# Designing a minibinder against UreE

The target was UreE, an accessory protein that helps deliver nickel to urease. The binding site lay across its strands and neighbouring loops, where arginines bordered a hydrophobic patch.

Target sequence: MLTLNTRINSADKVSAQLVLPYESRENSRLRTALSSGEEVAIFIPRGTVLRHNDLLMGDDGRVVQIVAARESTYRITCANPHDLLRCAFHLGNRHTQTQVGEGFLRIARDNVLKEMLEGLGATVIEEDAQFEPEAGAYGSGGHHHHGESSQGHAHGPLAPIPVHQKIHRPSDIPSR

Starting binder, 76 residues: NLPILNPAEKKEYLKELFNELRLSIEDYFEVLEEAAQKEAAGTLTASDREFARAALAFNIMQMKEFIKQIKEVINQ

Predicted starting complex, target first:
Amino acid sequence: MLTLNTRINSADKVSAQLVLPYESRENSRLRTALSSGEEVAIFIPRGTVLRHNDLLMGDDGRVVQIVAARESTYRITCANPHDLLRCAFHLGNRHTQTQVGEGFLRIARDNVLKEMLEGLGATVIEEDAQFEPEAGAYGSGGHHHHGESSQGHAHGPLAPIPVHQKIHRPSDIPSR
Amino acid sequence: NLPILNPAEKKEYLKELFNELRLSIEDYFEVLEEAAQKEAAGTLTASDREFARAALAFNIMQMKEFIKQIKEVINQ
């Protein structure tokens, strides 16, 4: 079993790629397999997310690259930028995992949200695409993290560095 | 290094650290329970044991780091 719990910034060589949907990339413990059939265990701090192109180093020195899987999503566009900003605001108020792209938004499929967005003037198209929701800009939503569900979870990287965050939720893993 | 905290900031930061420690302890016992359920069902494999061992080691590392940070704040 290959154990991955150390994120690195760069590598000379990538030994394998691991294709994961967003739901799997946010799990604190993940058990899966490489295409070779070799079992893989991934451990990340609670509240962190593996991103497309993240590099994880194994206990044997091998490097695995994370690849965001294509998923069933809604691509959201508007005729003008003002309406798209309004869509982003309302999605944020609902705590919707939302990808913010160049001139578009992306969410997982949800008919209720589709109707709301169309009511704001959006065009909503179903698309199989890589899904990379916007990260919390200031840790776990750095404006409302006391007393919330999921607050108190990690908001740092997986890298094996000491956890000395500024004054906000401490959730990073110990250094290795 | 941890920044210097005033008394109100220390109190809130310690509450967050103790909550993270509590969650790490809960995760530790969740791993044990998952393995015990497979053992009781007769479905626990050698690979399951290896996974559980690695998960418990990771949880222990997280607990140690949170305890270290708690001590740093208290001794500030």

Every structure and binding outcome here was computed, and none was measured in an assay.

At the start, the binder's second helix laid F51, A54, A55 and F58 against target F43. Around that patch, binder D27 paired with target R46, E30 and E34 with target R29, and D48 with target R31. All substitutions were made in the binder, each time in the running best.

## 1. E16D, E50S, F51E, E72D

With E16D, E50S, F51E and E72D, the binder's predicted hold loosened sharply, and no reliable pose emerged. F51 had rested against target M1, R31, A41 and F43, and E50 against M1, while the other two lacked steady contacts. A charge in that largely hydrophobic seat was the likeliest cause, though it was not tested alone.

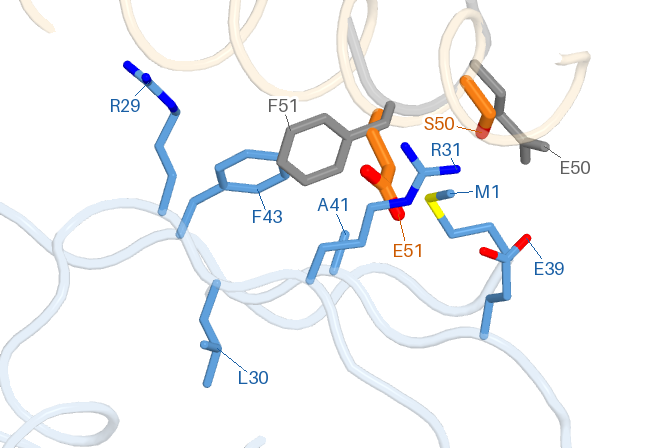
F51E and E50S on the earlier pose near target M1, R31, A41 and F43, with old side chains gray, new ones orange and target residues blue. Throughout, dashed lines are the polar contacts of just the one model drawn; some don't hold up in repeat predictions, and the text doesn't count them.

## 2. D27N

D27N, placed in the running best, shifted predicted binding unfavorably. The aspartate on helix 1 had formed a salt bridge with target R46, whereas the asparagine lay against target R29 in a different pose. The two side chains are similar in size, which suggested that the charge mattered.

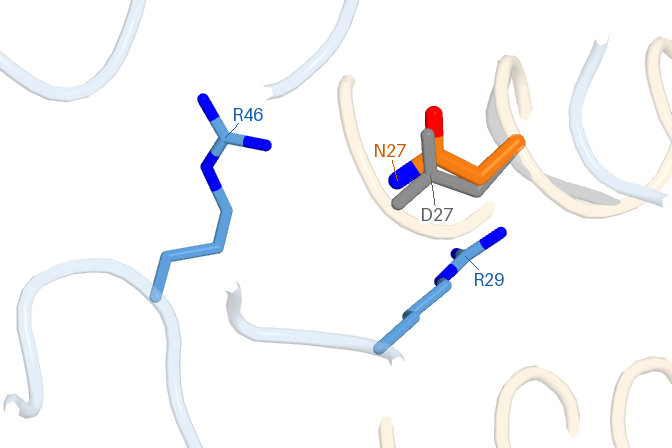
D27N near target R29 and R46, with the old binder laid onto the new pose.

## 3. F58M

The computed affinity of the F58M variant came out behind the running best. Methionine kept the ring's contacts with target N5 and F43 but lost I44 and P45. As the pose shifted, binder V31 and E34 let go of target R29, while D27 met it. A flat ring probably covered this surface better than a flexible chain.

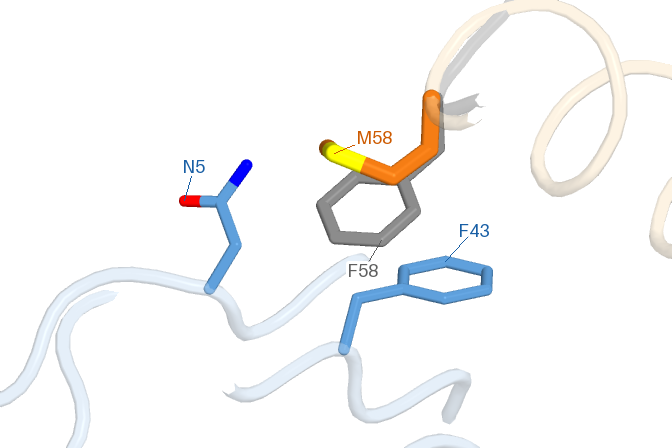
F58M beside target N5 and F43, with the old binder laid onto the new pose.

## 4. E16R, D27H, D48Y, F58S

The outcome of E16R, D27H, D48Y and F58S was a large predicted loss of binding, and the binder could not be placed with confidence. Gone were the acids that paired with target R46 and R31, and the ring that covered N5, F43, I44 and P45. Any of these could have contributed.

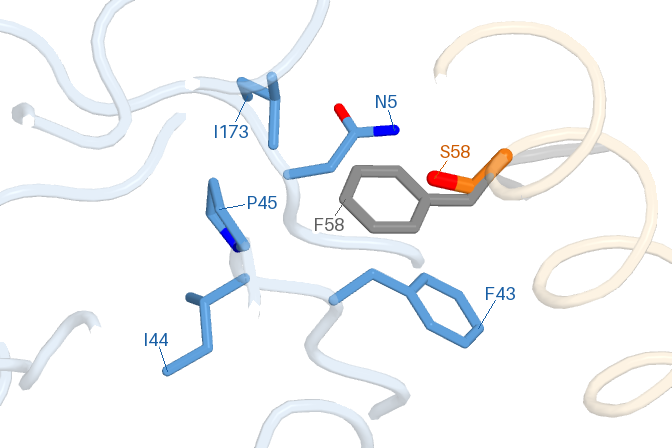
F58S on the earlier pose, near target N5, F43, I44 and P45.

## 5. Q62M

Against the target, Q62M made for a better predicted binder, and it became the running best. Glutamine on helix 2 had only grazed target P45 and R46. Methionine settled against P45, plausibly because a nonpolar chain suits the proline ring. The pose shifted too, and binder D27 traded target R46 for R29.

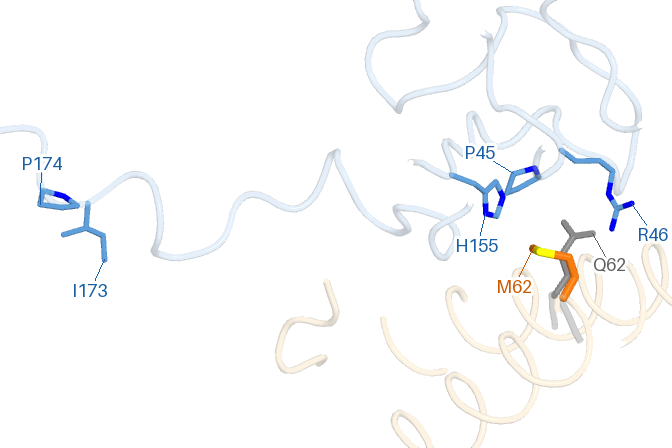
Q62M near target P45 and R46.

## 6. N19Q, L23Y, F58Y, N59Y

With N19Q, L23Y, F58Y and N59Y, the modelled hold tightened, and all four were carried forward. Position 59, previously without a steady partner, now lay against target R29 and hydrogen-bonded to it, a dual role that suits tyrosine. Y23 kept the contact with target R46, Y58 covered target N5 and F43, and Q19 brushed target E148.

In the shifted pose, binder L17 reached target I167, while E20 and E26 paired with target R169 and R46, respectively. No single substitution could take the credit.

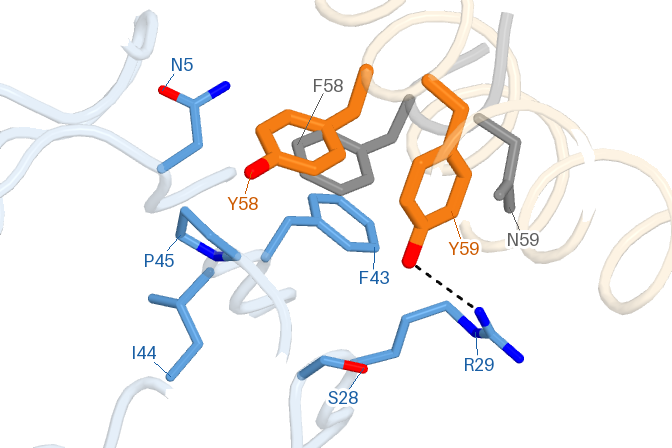
F58Y and N59Y near target N5, R29 and F43.

## 7. E9Q

E9Q left predicted binding about where it was, and was not kept. Neither side chain at this helix 1 position touched the target steadily, so the charge presumably contributed little.

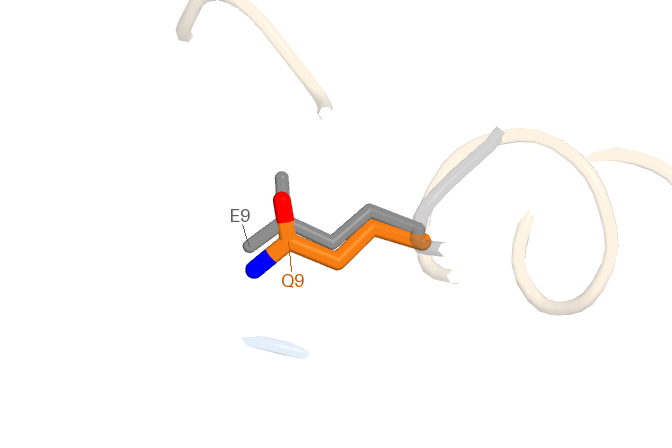
E9Q, with the old binder laid onto the new pose and no target residue near enough to draw.

## 8. Y13R, S24A, Y58F, M62Q

The variant with Y13R, S24A, Y58F and M62Q fell behind the running best in computed affinity. Y13 had touched target I167 and hydrogen-bonded to the backbone of K166, and arginine did neither. Q62 only skimmed target P45, where methionine had engaged both P45 and P170. F58 still covered target N5 and F43, and position 24 had no steady contact.

Binder L17, E20 and E26 also lost their partners as the pose moved. That made positions 13 and 62 the main suspects, though neither was isolated.

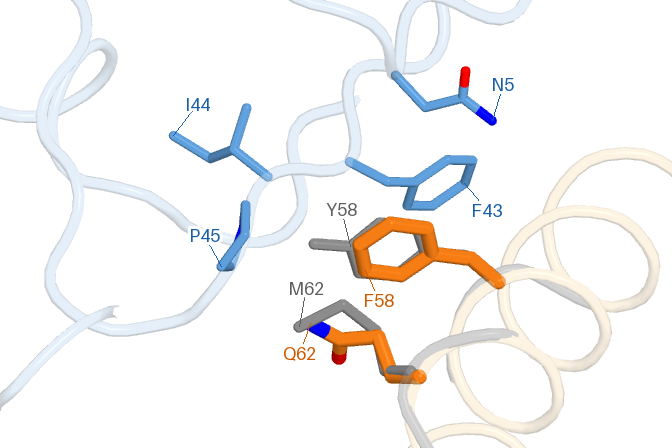
Y58F and M62Q near target N5, F43, I44 and P45, with the old binder laid onto the new pose.

## 9. Q19K, D27E, E30Q, F51M

The outcome of Q19K, D27E, E30Q and F51M was a steep loss of predicted binding. M51 touched target R29, R31 and F43 but gave up M1, L30 and A41. Q30 made a hydrogen bond to target R29 in place of a salt bridge. E27 kept both arginine partners, and position 19 remained marginal. Poorer hydrophobic coverage and the lost charge pair may both have hurt.

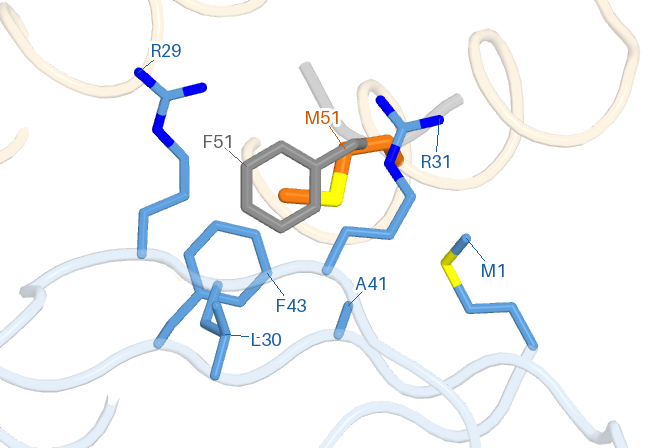
F51M among target M1, R29, L30, R31, A41 and F43.

## 10. D48Q

D48Q made for a worse predicted binder. The helix 2 salt bridge to target R31 dwindled to a glancing touch, and the shifted pose parted binder Y13 and E20 from target I167 and R169. A neutral amide apparently could not stand in for this acid.

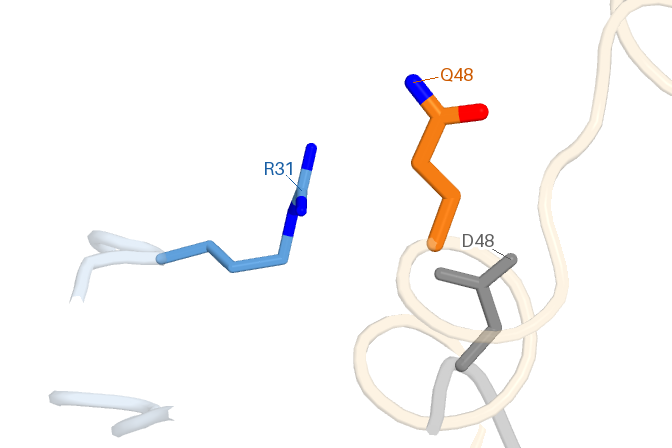
D48Q beside target R31.

## 11. E20Q, E34W, F66Y, I67T

With E20Q, E34W, F66Y and I67T, the predicted hold tightened, giving a new running best in a different pose. E34 had scarcely reached target R29, whereas W34 lay against the hydrophobic I173 in the target's tail. Q20 gave up the bridge to target R169 for light contacts with P45, R46 and I161 through V163. Position 66 left target I167 and R169 and grazed P45, and position 67 stayed clear. With so much rearranged, the gain could not be assigned to one substitution.

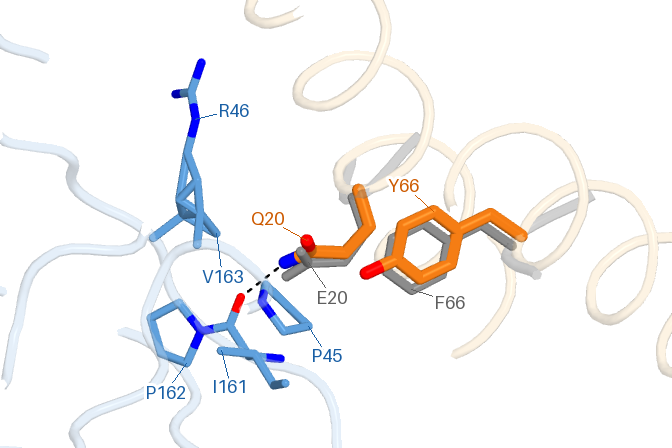
E20Q and F66Y near target P45, R46 and I161 through V163, with the old binder laid onto the new pose.

## 12. L5M, Y13R, W34E, Y66F

L5M, Y13R, W34E and Y66F together shifted modelled binding unfavorably. Position 34 exchanged target I173 for a salt bridge with R29. Positions 13 and 66 lost faint contacts with target P157 and P45, and loop position 5 remained unengaged. Elsewhere, binder K38 approached the like-charged target R31, and binder E16 lost target P160. The contacts did not single out a cause.

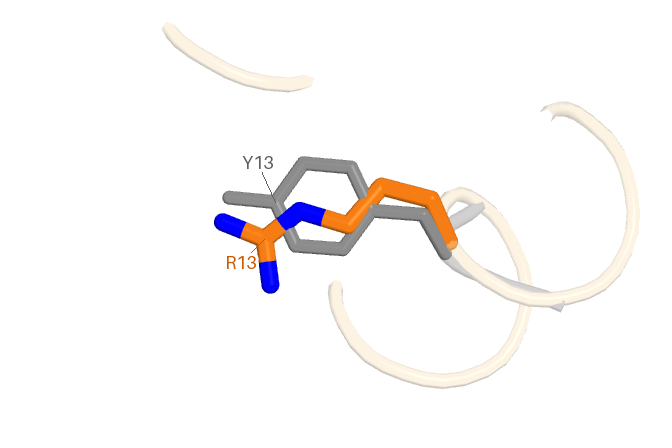
Y13R, with the old binder laid onto the new pose and no target residue near enough to draw.

## 13. L5M, Y13F, E16I, W34E

The variant with L5M, Y13F, E16I and W34E came out about even in predicted affinity, so the running best stood. Position 34 again swapped target I173 for R29, while positions 13 and 16 lost target P157 and P160. The tryptophan therefore looked dispensable. That pointed toward Y13R or Y66F in the previous design, although compensation here remained possible.

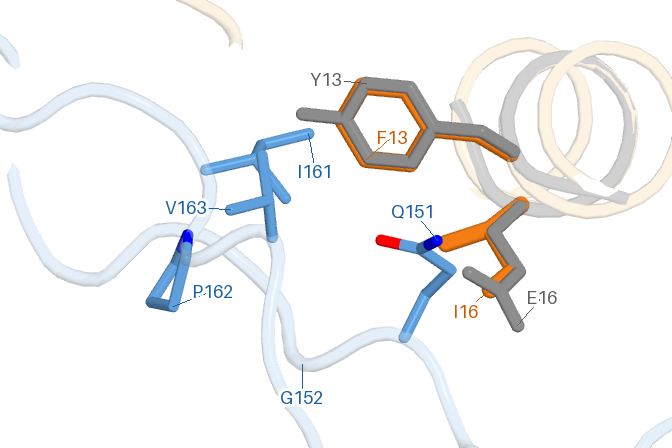
E16I and Y13F with target I161, P162 and V163, the old binder laid onto the new pose.

## 14. Q20M, E30Y, A55W, Y58V

The outcome of Q20M, E30Y, A55W and Y58V was a large computed loss of binding, with no dependable pose. Q20 had made only light contacts, but E30 had paired with target R29 and R176, and both A55 and Y58 had sat against target F43. Tryptophan may have crowded that patch, valine may have left it partly bare, and tyrosine could not supply the missing charge.

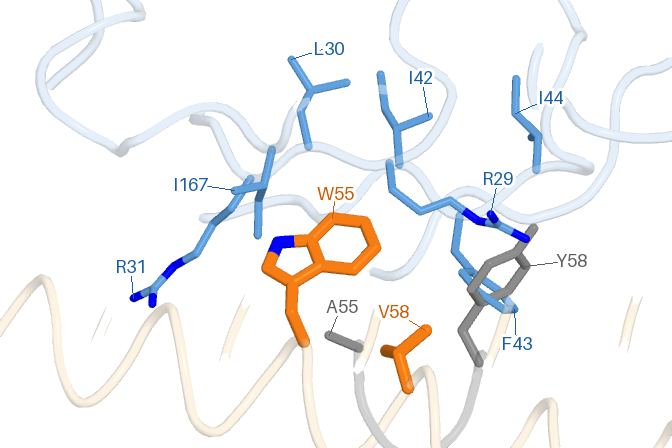
A55W and Y58V near target R29, F43 and I44.

## 15. P3L

P3L made for an essentially unchanged binder in the prediction, and was not kept. The loop proline had touched target P157, while leucine found no steady partner, and binder E16 slipped off target P160. These outlying contacts seemed to matter little.

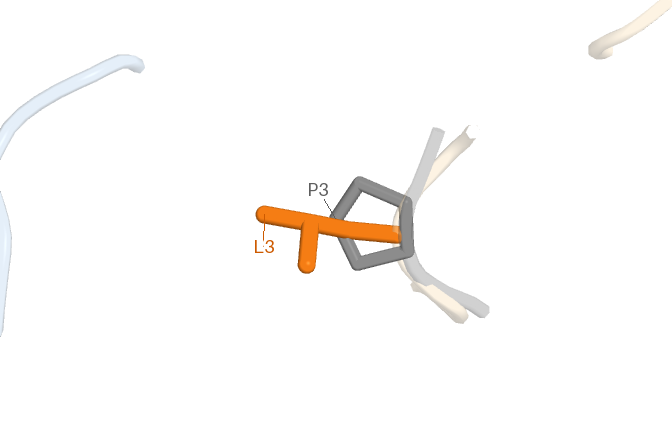
P3L, with the old binder laid onto the new pose and no target residue near enough to draw.

## What the predictions favored

The overall best was design 11, with a confidently modelled interface and far better predicted binding than the start. It carried N19Q, E20Q, L23Y, E34W, F58Y, N59Y, Q62M, F66Y and I67T.

Final sequence: NLPILNPAEKKEYLKELFQQLRYSIEDYFEVLEWAAQKEAAGTLTASDREFARAALAYYIMMMKEYTKQIKEVINQ

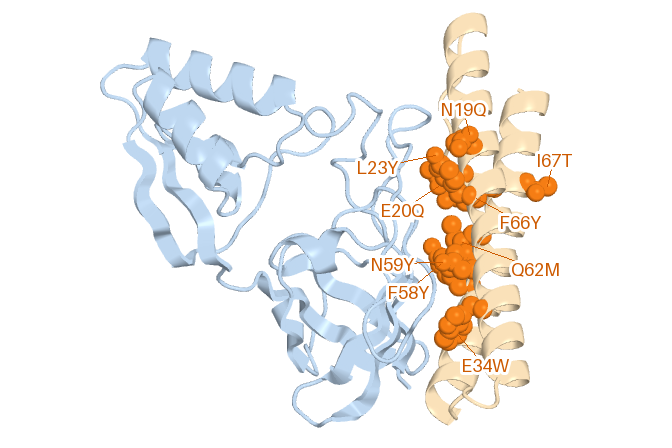
The final complex, with the target pale blue, the binder pale orange and side chains that differ from the start as orange spheres.

So what did UreE want from a binder? The predictions favored aromatic rings at binder positions 51 and 58 over target F43, with small alanines at 54 and 55 between them. They favored acids facing the target's arginines: most clearly D27 and D48, accompanied in the final pose by E26 and E30. Methionine beat glutamine at 62. Tyrosines at 23 and 59 met target R46 and R29, although they were tested only within a group.

The predictions tolerated changes at binder positions 3 and 9, and apparently at 34. They argued against neutralizing D27 or D48 and against giving up the ring at 58. Less directly, from combined substitutions, they also warned against losing the ring at 51, adding bulk at 55 or placing arginine at 13.